# Nanobody variants against an archaeal FeoA-like protein

The target was a FeoA-like domain-containing protein from Archaeoglobales, a member of a family associated with ferrous iron transport. Its binding site lay mostly on β-strands, with loops at the rim. The binder was a 122-residue nanobody (VHH).

Target sequence: MTVVPLSALREGQEGRVVAINGGRGCTARLMSMGIVPGKKIRIAGRRGGAVLVSVNGTKFVIGRGLAMKVAVDVGEQG

Starting nanobody sequence: QVQLQESGGGLVQPGGSLRLSCAASGFTFSDYQMSWVRQAPGEGREWVSDISDSGRYTYYADSVKGRFTIARDNVKNTLYLLMDSLKSDDTAVYYCARVDVDWDNPTARYYWGQGTQVTVSS

Folding the sequences together gives this model.
Amino acid sequence: MTVVPLSALREGQEGRVVAINGGRGCTARLMSMGIVPGKKIRIAGRRGGAVLVSVNGTKFVIGRGLAMKVAVDVGEQG
Amino acid sequence: QVQLQESGGGLVQPGGSLRLSCAASGFTFSDYQMSWVRQAPGEGREWVSDISDSGRYTYYADSVKGRFTIARDNVKNTLYLLMDSLKSDDTAVYYCARVDVDWDNPTARYYWGQGTQVTVSS
Repeated sequence: MTVVPLSALREGQEGRVVAINGGRGCTARLMSMGIVPGKKIRIAGRRGGAVLVSVNGTKFVIGRGLAMKVAVDVGEQG
Repeated sequence: QVQLQESGGGLVQPGGSLRLSCAASGFTFSDYQMSWVRQAPGEGREWVSDISDSGRYTYYADSVKGRFTIARDNVKNTLYLLMDSLKSDDTAVYYCARVDVDWDNPTARYYWGQGTQVTVSS
């Protein structure tokens, strides 16, 4: 099991959200996008510090600060 | 002036195959990620597949993985969906979509085609 911040994933990588390490405002924003523990998330693009993510096909742009707060398991099988 | 025109739908028996096409015009096709999305009667839209601008990366919903193949031809400005092993659950209108990313906006925008009907009978 390898857990990294969402901000560290490269285009084409996917993983499963483990935790959100942020305050109530950040958590609420991420939850409104469907980004919650247990959900699959993947990187569909990057520009600078911002990432384009796909959550069950719906695409969101997430800034670096918010992306650093999302812990993602990148898929070692156990 | 952006136009997406889907074709290739039809009636097919379970286990059959179809190839959907989406002709794109009015924009530089090779600059955009593209998607297939479907909508069954009385349902919301369900994401099916994504393809990167170059075609290098492809992604599929779990429900179609292993049966459907997305492809693009950036010379002919055409998006494809090859559908094999069709089931009754695949009955839907299939839409081609251009994914518009504004990196200063948290939600991507989509430009939709008119759709093509796929019906898998019995």

No binding measurements were used here, and every structure and effect was predicted. Residues are numbered sequentially along each chain, without an antibody scheme. Every mutation was made in the binder, on the best design so far, and was carried forward only where stated.

## The strand edge and its flanks

The first variant carried p.Ala108Arg, and predicted binding deteriorated relative to the starting design. Ala108, in CDR3, had rested against target Lys59 and shared a backbone-to-backbone hydrogen bond with it. The arginine variant could not be placed reliably on the target. A long, positive side chain was probably a poor neighbour for the lysine, in both size and charge.

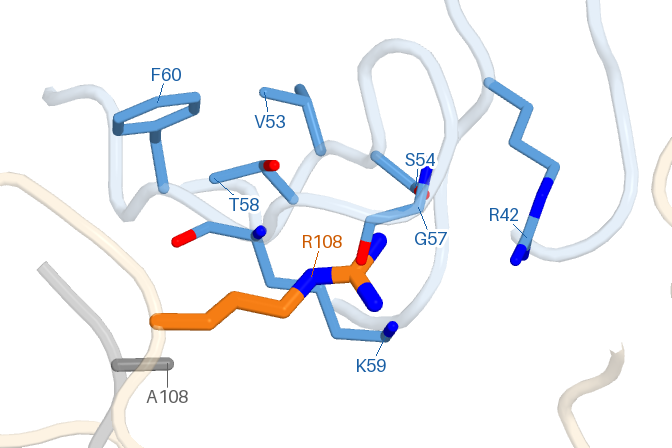
The p.Ala108Arg variant laid onto the earlier pose, with the old side chain in gray, the new one in orange and target residues, including Ser54, Thr58 and Lys59, in blue. Only one of the repeated predictions is pictured each time, with dashes for its possible hydrogen bonds; a bond that most other predictions lack is treated as absent in the text.

Our model suggested that p.Tyr110Arg hindered recognition of the target. This CDR3 tyrosine had formed a hydrogen bond to the backbone of target Lys59, and no dependable binding mode emerged with arginine. The likely costs were the loss of the tyrosine's contact and the arrival of a positive charge near the lysine.

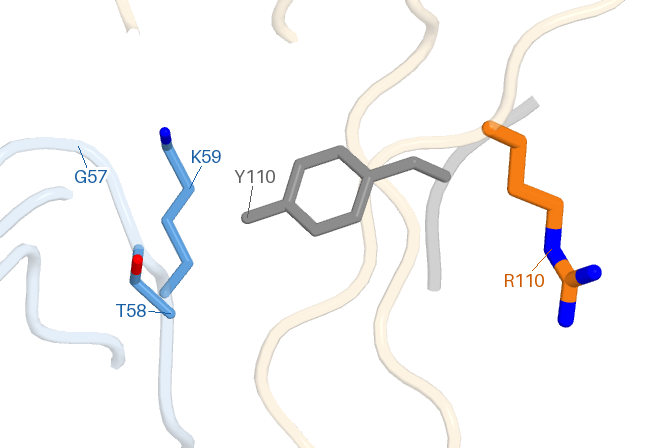
The p.Tyr110Arg variant laid onto the earlier pose, beside target Gly57, Thr58 and Lys59.

With p.Gln33Trp, binding was expected to decrease relative to the starting design. Gln33, in CDR1, had made a hydrogen bond to the backbone of target Ala44. The variant's position on the target was uncertain, but a broad, rigid indole may have been hard to accommodate where a slender, flexible chain had fitted.

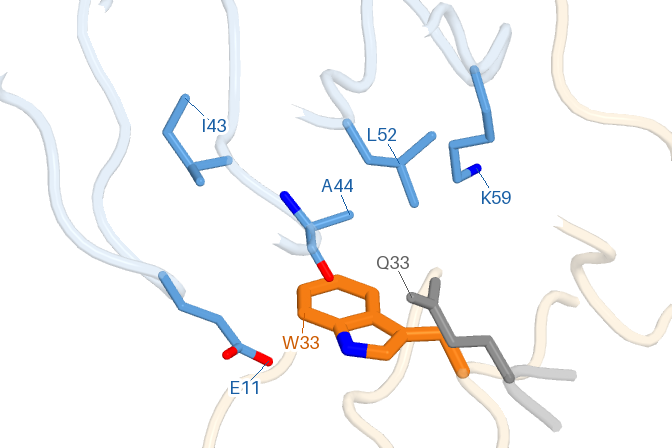
The p.Gln33Trp mutation with target Ala44, Leu52 and Lys59.

There was reason to expect that p.Tyr59Ala made binding weaker. The binder's Tyr59, in CDR2, had lain against target Gly12 and Arg42. Alanine gave no trustworthy model of the complex, so the loss of the ring's packing was only one possible contributor.

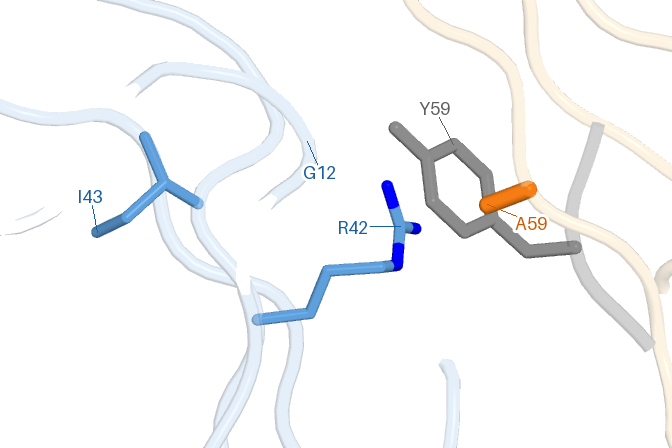
The p.Tyr59Ala mutation with target Gly12, Arg42 and Ile43.

## CDR3 and the CDR2 tyrosine

For p.Pro106Leu, predicted binding improved over the starting design. In CDR3, a backbone-to-backbone hydrogen bond between Pro106 and target Val61 gave way to packing of the leucine against that valine. Elsewhere, binder Tyr57 lost its contact with target Glu11, and binder Ala108 lost its backbone hydrogen bond with target Lys59. The hydrophobic contact, perhaps helped by a less constrained loop, apparently outweighed these losses. Leu106 was carried forward.

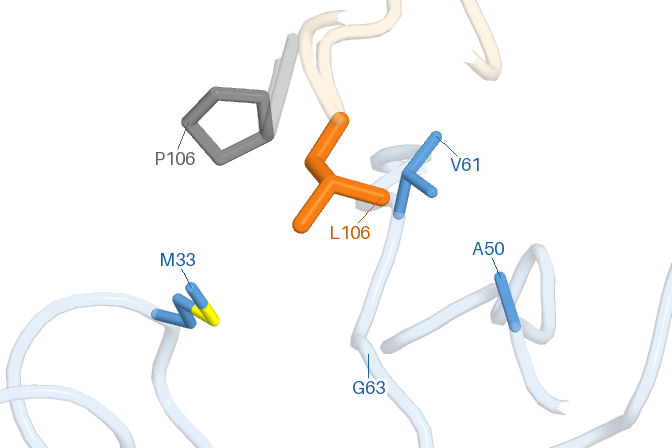
The p.Pro106Leu mutation with the target's Met33, Ala50, Val61 and Gly63.

The model suggested that p.Tyr59Gln impaired recognition compared with the new Leu106 design. In that design the CDR2 tyrosine had leaned on target Arg42, whereas the glutamine variant found no convincing placement. A flexible amide may have been a poorer partner for the arginine than a flat aromatic ring.

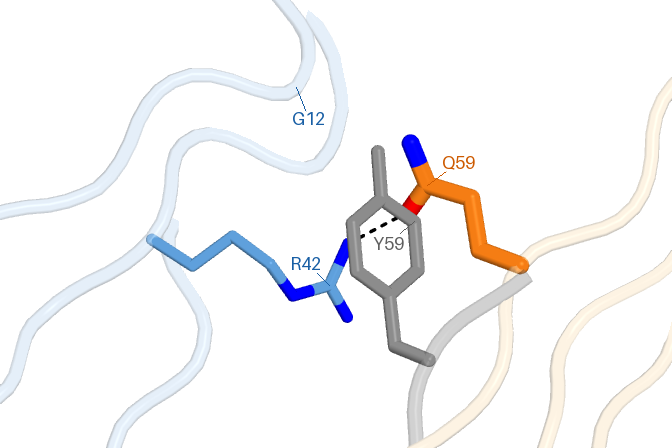
The p.Tyr59Gln mutation with target Gly12 and Arg42.

Once p.Tyr110Arg was made in the Leu106 design, binding was expected to fall sharply. Here Tyr110 had hydrogen-bonded to the backbone of target Gly57 and lain against target Lys59. The complex with arginine was again too uncertain to interpret. Setbacks in both backgrounds were consistent with a positive side chain being unwelcome beside that lysine.

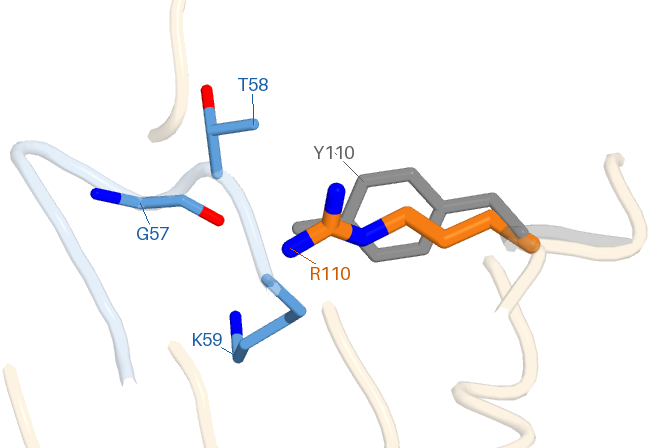
The p.Tyr110Arg variant overlaid on the earlier pose, with target Gly57, Thr58 and Lys59.

There were grounds to expect that p.Trp103Ile made binding much weaker than in the best design so far. This CDR3 tryptophan had spread across target Gly45, Arg46, Arg47, Ala50, Val51, Leu52 and Val61, and the variant could not be positioned with confidence. Isoleucine is also hydrophobic, so the size and flat shape of the indole probably mattered in covering this wide patch.

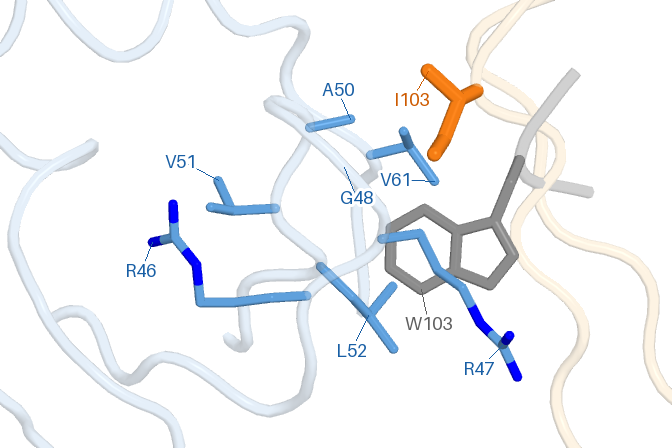
The p.Trp103Ile mutation with target Arg46, Arg47, Ala50, Val51, Leu52 and Val61.

For p.Leu106Trp, computed binding deteriorated relative to the best design so far. The leucine had sat against target Val61, while tryptophan left the binding mode unresolved. Its fused rings may have been too bulky for this part of the CDR3 interface.

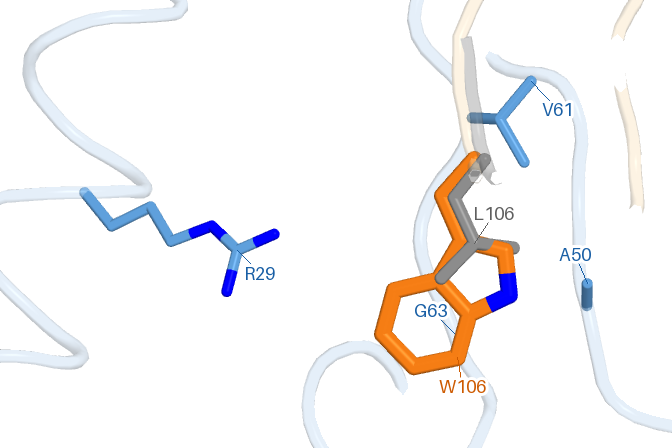
The p.Leu106Trp mutation with target Arg29, Ala50, Val61 and Gly63.

Our model indicated that p.Tyr59Asn greatly hindered recognition. No reliable arrangement was found to replace the one in which the tyrosine met target Arg42. A short, polar amide was unlikely to reproduce that packing, but the contacts did not explain why the penalty was so large.

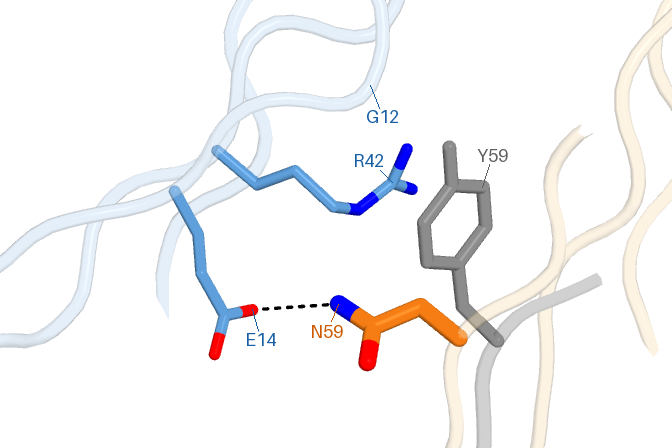
The p.Tyr59Asn mutation with target Gly12, Glu14 and Arg42.

With p.Val101Ile, binding was expected to drop far below that of the best design so far. Val101, in CDR3, had nestled against target Leu52, and the variant had no well-defined place on the target. Isoleucine adds only a methylene group, which suggested very little spare room at this position.

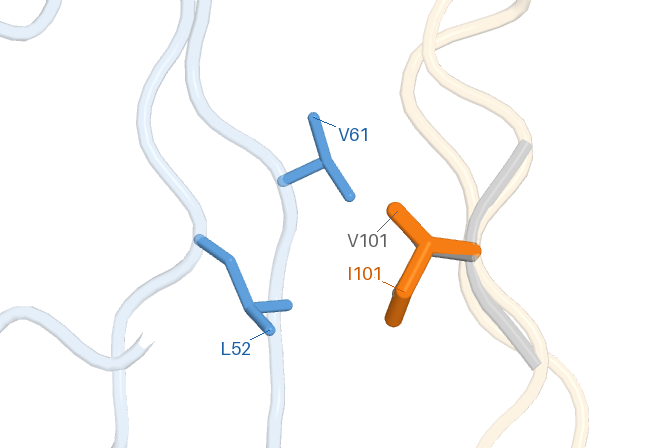
The p.Val101Ile mutation with target Leu52 and Val61.

There was reason to expect that p.Leu106Tyr made binding neither appreciably stronger nor weaker. Tyrosine kept the leucine's contact with target Val61 and also reached Gly63, while binder Gln33 gained packing against target Ala44. A single ring thus seemed to fit where tryptophan had fared poorly, although the extra contacts brought no clear benefit. Leucine was retained.

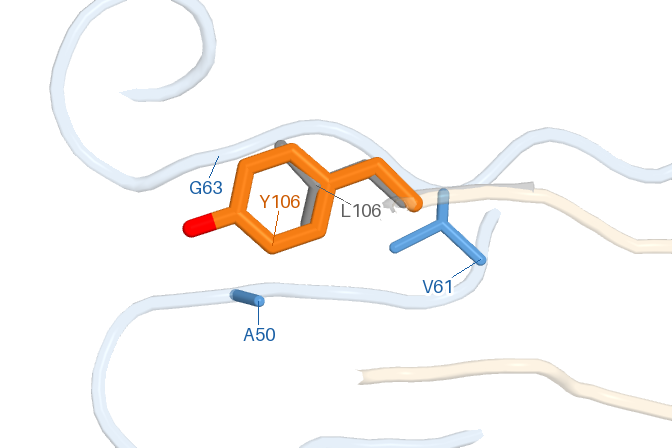
The p.Leu106Tyr mutation with target Ala50, Val61 and Gly63.

## The face around target Arg42, Ala44 and Leu52

For p.Gln33Asp, predicted binding worsened relative to the best design so far. Glutamine had supplied the CDR1 hydrogen bond to the backbone of target Ala44, and the aspartate variant yielded no credible complex. Aspartate is shorter and its charged side chain cannot donate a hydrogen bond. It may have paid the cost of shedding water without reaching any of the site's basic residues.

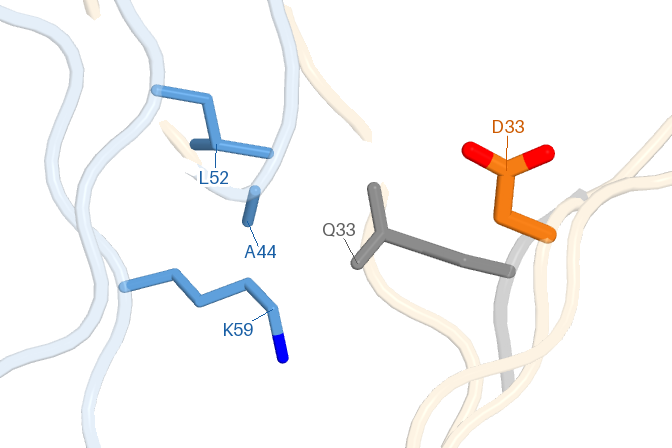
The p.Gln33Asp mutation with target Ala44, Leu52 and Lys59.

The model suggested that p.Tyr59Gly left recognition about the same. Glycine only grazed target Arg42, where the tyrosine had packed, but binder Tyr57 regained its contact with target Glu11. Glycine's backbone freedom may have let CDR2 compensate in a way that alanine, glutamine and asparagine had not. The ring therefore appeared not to be indispensable, though Tyr59 stayed in the design.

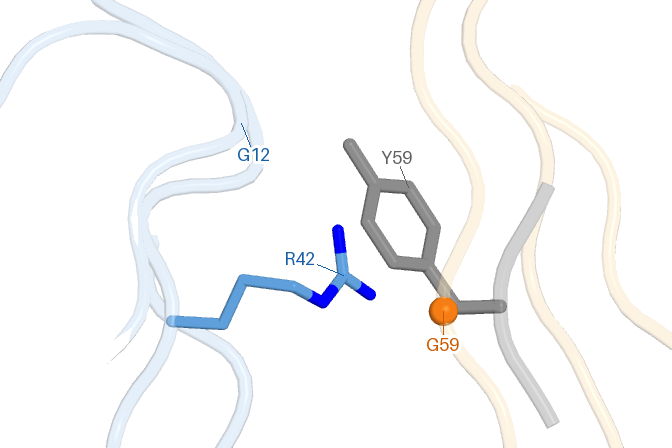
The p.Tyr59Gly mutation with target Gly12 and Arg42.

Once p.Gln33Met was introduced, binding was expected to increase over the best design so far. The glutamine's hydrogen bond to target Ala44 was exchanged for methionine packing against target Ala44 and Lys59. In CDR2, Tyr57 also picked up target Glu11, and Tyr59 picked up target Gly12. Methionine is unbranched and flexible like glutamine but nonpolar, which plausibly suited the alanine's methyl group and the lysine's hydrocarbon stem. Met33 was carried forward alongside Leu106.

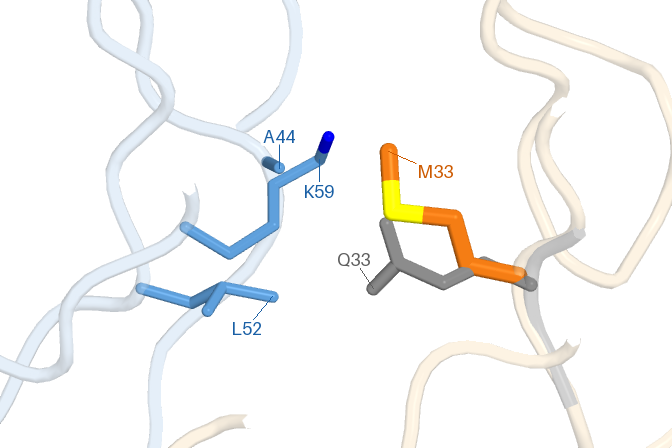
The p.Gln33Met mutation with target Ala44, Leu52 and Lys59.

There were grounds to expect that p.Val99Leu made binding stronger still. Val99, in CDR3, had scarcely reached target Lys59, whereas the longer leucine lay against both that residue and target Leu52. Binder Tyr59 lost its packing against target Gly12 and its hydrogen bond to that residue's backbone, and binder Tyr110 lost its hydrogen bond to the backbone of target Gly57. Better filling of the nonpolar space seemed to be worth more than those contacts, and Leu99 was kept.

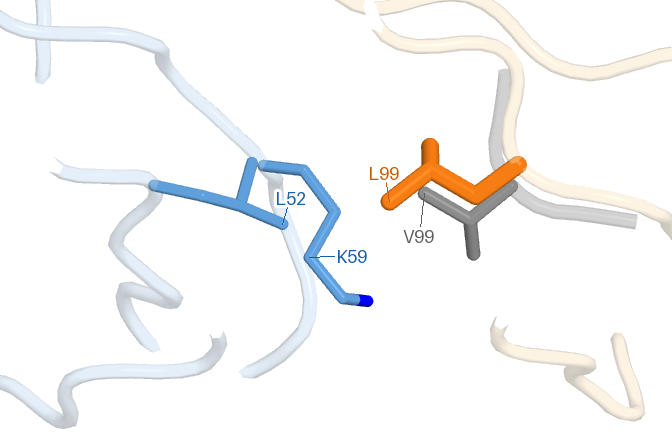
The p.Val99Leu mutation with target Leu52 and Lys59.

For p.Val101Phe, predicted binding deteriorated severely relative to the design that now carried Leu99. The valine had still been in contact with target Leu52, and with phenylalanine the model could not settle on a complex. As with isoleucine, the simplest inference was that a larger side chain crowded a snug position.

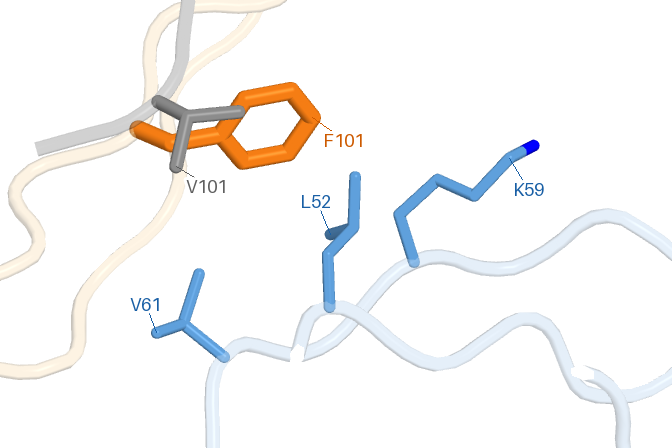
The p.Val101Phe mutation with target Leu52, Lys59 and Val61.

Our model suggested that p.Tyr59Gln, now made alongside Met33, Leu99 and Leu106, again hindered recognition. Glutamine lay against target Arg42 as the tyrosine had, but the salt bridge between that arginine and binder Asp50 disappeared. In this background, the ring may have helped hold the arginine where the aspartate could reach it.

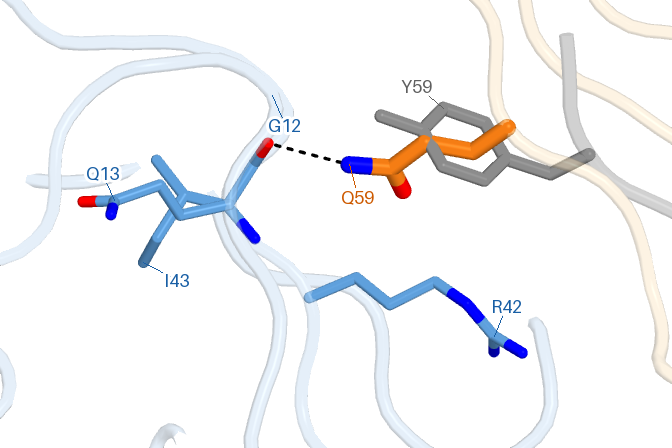
The p.Tyr59Gln mutation with target Gly12, Gln13, Arg42 and Ile43.

## The whole interface

The best design overall combined p.Gln33Met, p.Val99Leu and p.Pro106Leu. Its predicted binding ranked far above that of the starting design, and its interface was modelled with moderate confidence.

Final nanobody sequence: QVQLQESGGGLVQPGGSLRLSCAASGFTFSDYMMSWVRQAPGEGREWVSDISDSGRYTYYADSVKGRFTIARDNVKNTLYLLMDSLKSDDTAVYYCARLDVDWDNLTARYYWGQGTQVTVSS

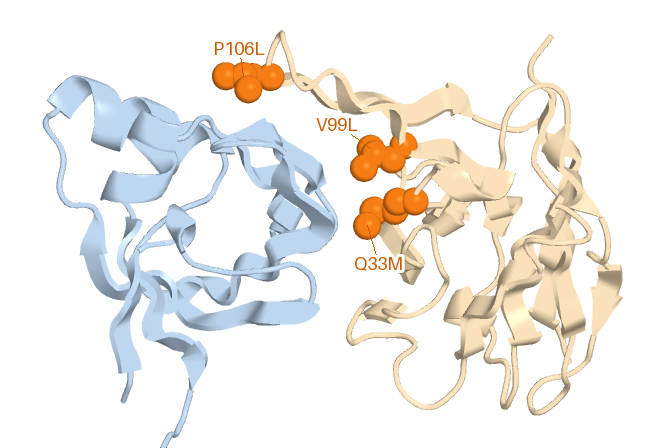
The final complex, with the target in pale blue, the binder in pale orange and the side chains that differ from the start as orange spheres.

The predictions favored a binder that covered the target's Ala44, Leu52, Lys59 and Val61 with nonpolar side chains of well-matched size, even at the expense of hydrogen bonds. In CDR3, that meant a broad tryptophan at 103, a small valine at 101 and leucines at 99 and 106, with tyrosine about as good at 106. In CDR1, it meant a flexible methionine at 33.

Around this core, the predictions favored keeping the binder's small Ala108 and aromatic Tyr110 beside target Lys59. They also favored tyrosine at binder position 59 against target Arg42, where glycine was the only replacement tried that held level. Binder Asp50 formed salt bridges with target Arg42 and Lys59, and binder Trp47 and Tyr57 met the rim loops, although none of these was varied. Also untested was binder Lys65, which ended up near the like charge of target Lys40.

The changes to avoid, by these predictions, were arginine at binder position 108 or 110, a larger side chain at 101, isoleucine in place of the indole at 103, tryptophan at 33 or 106, aspartate at 33, and alanine or an amide at 59.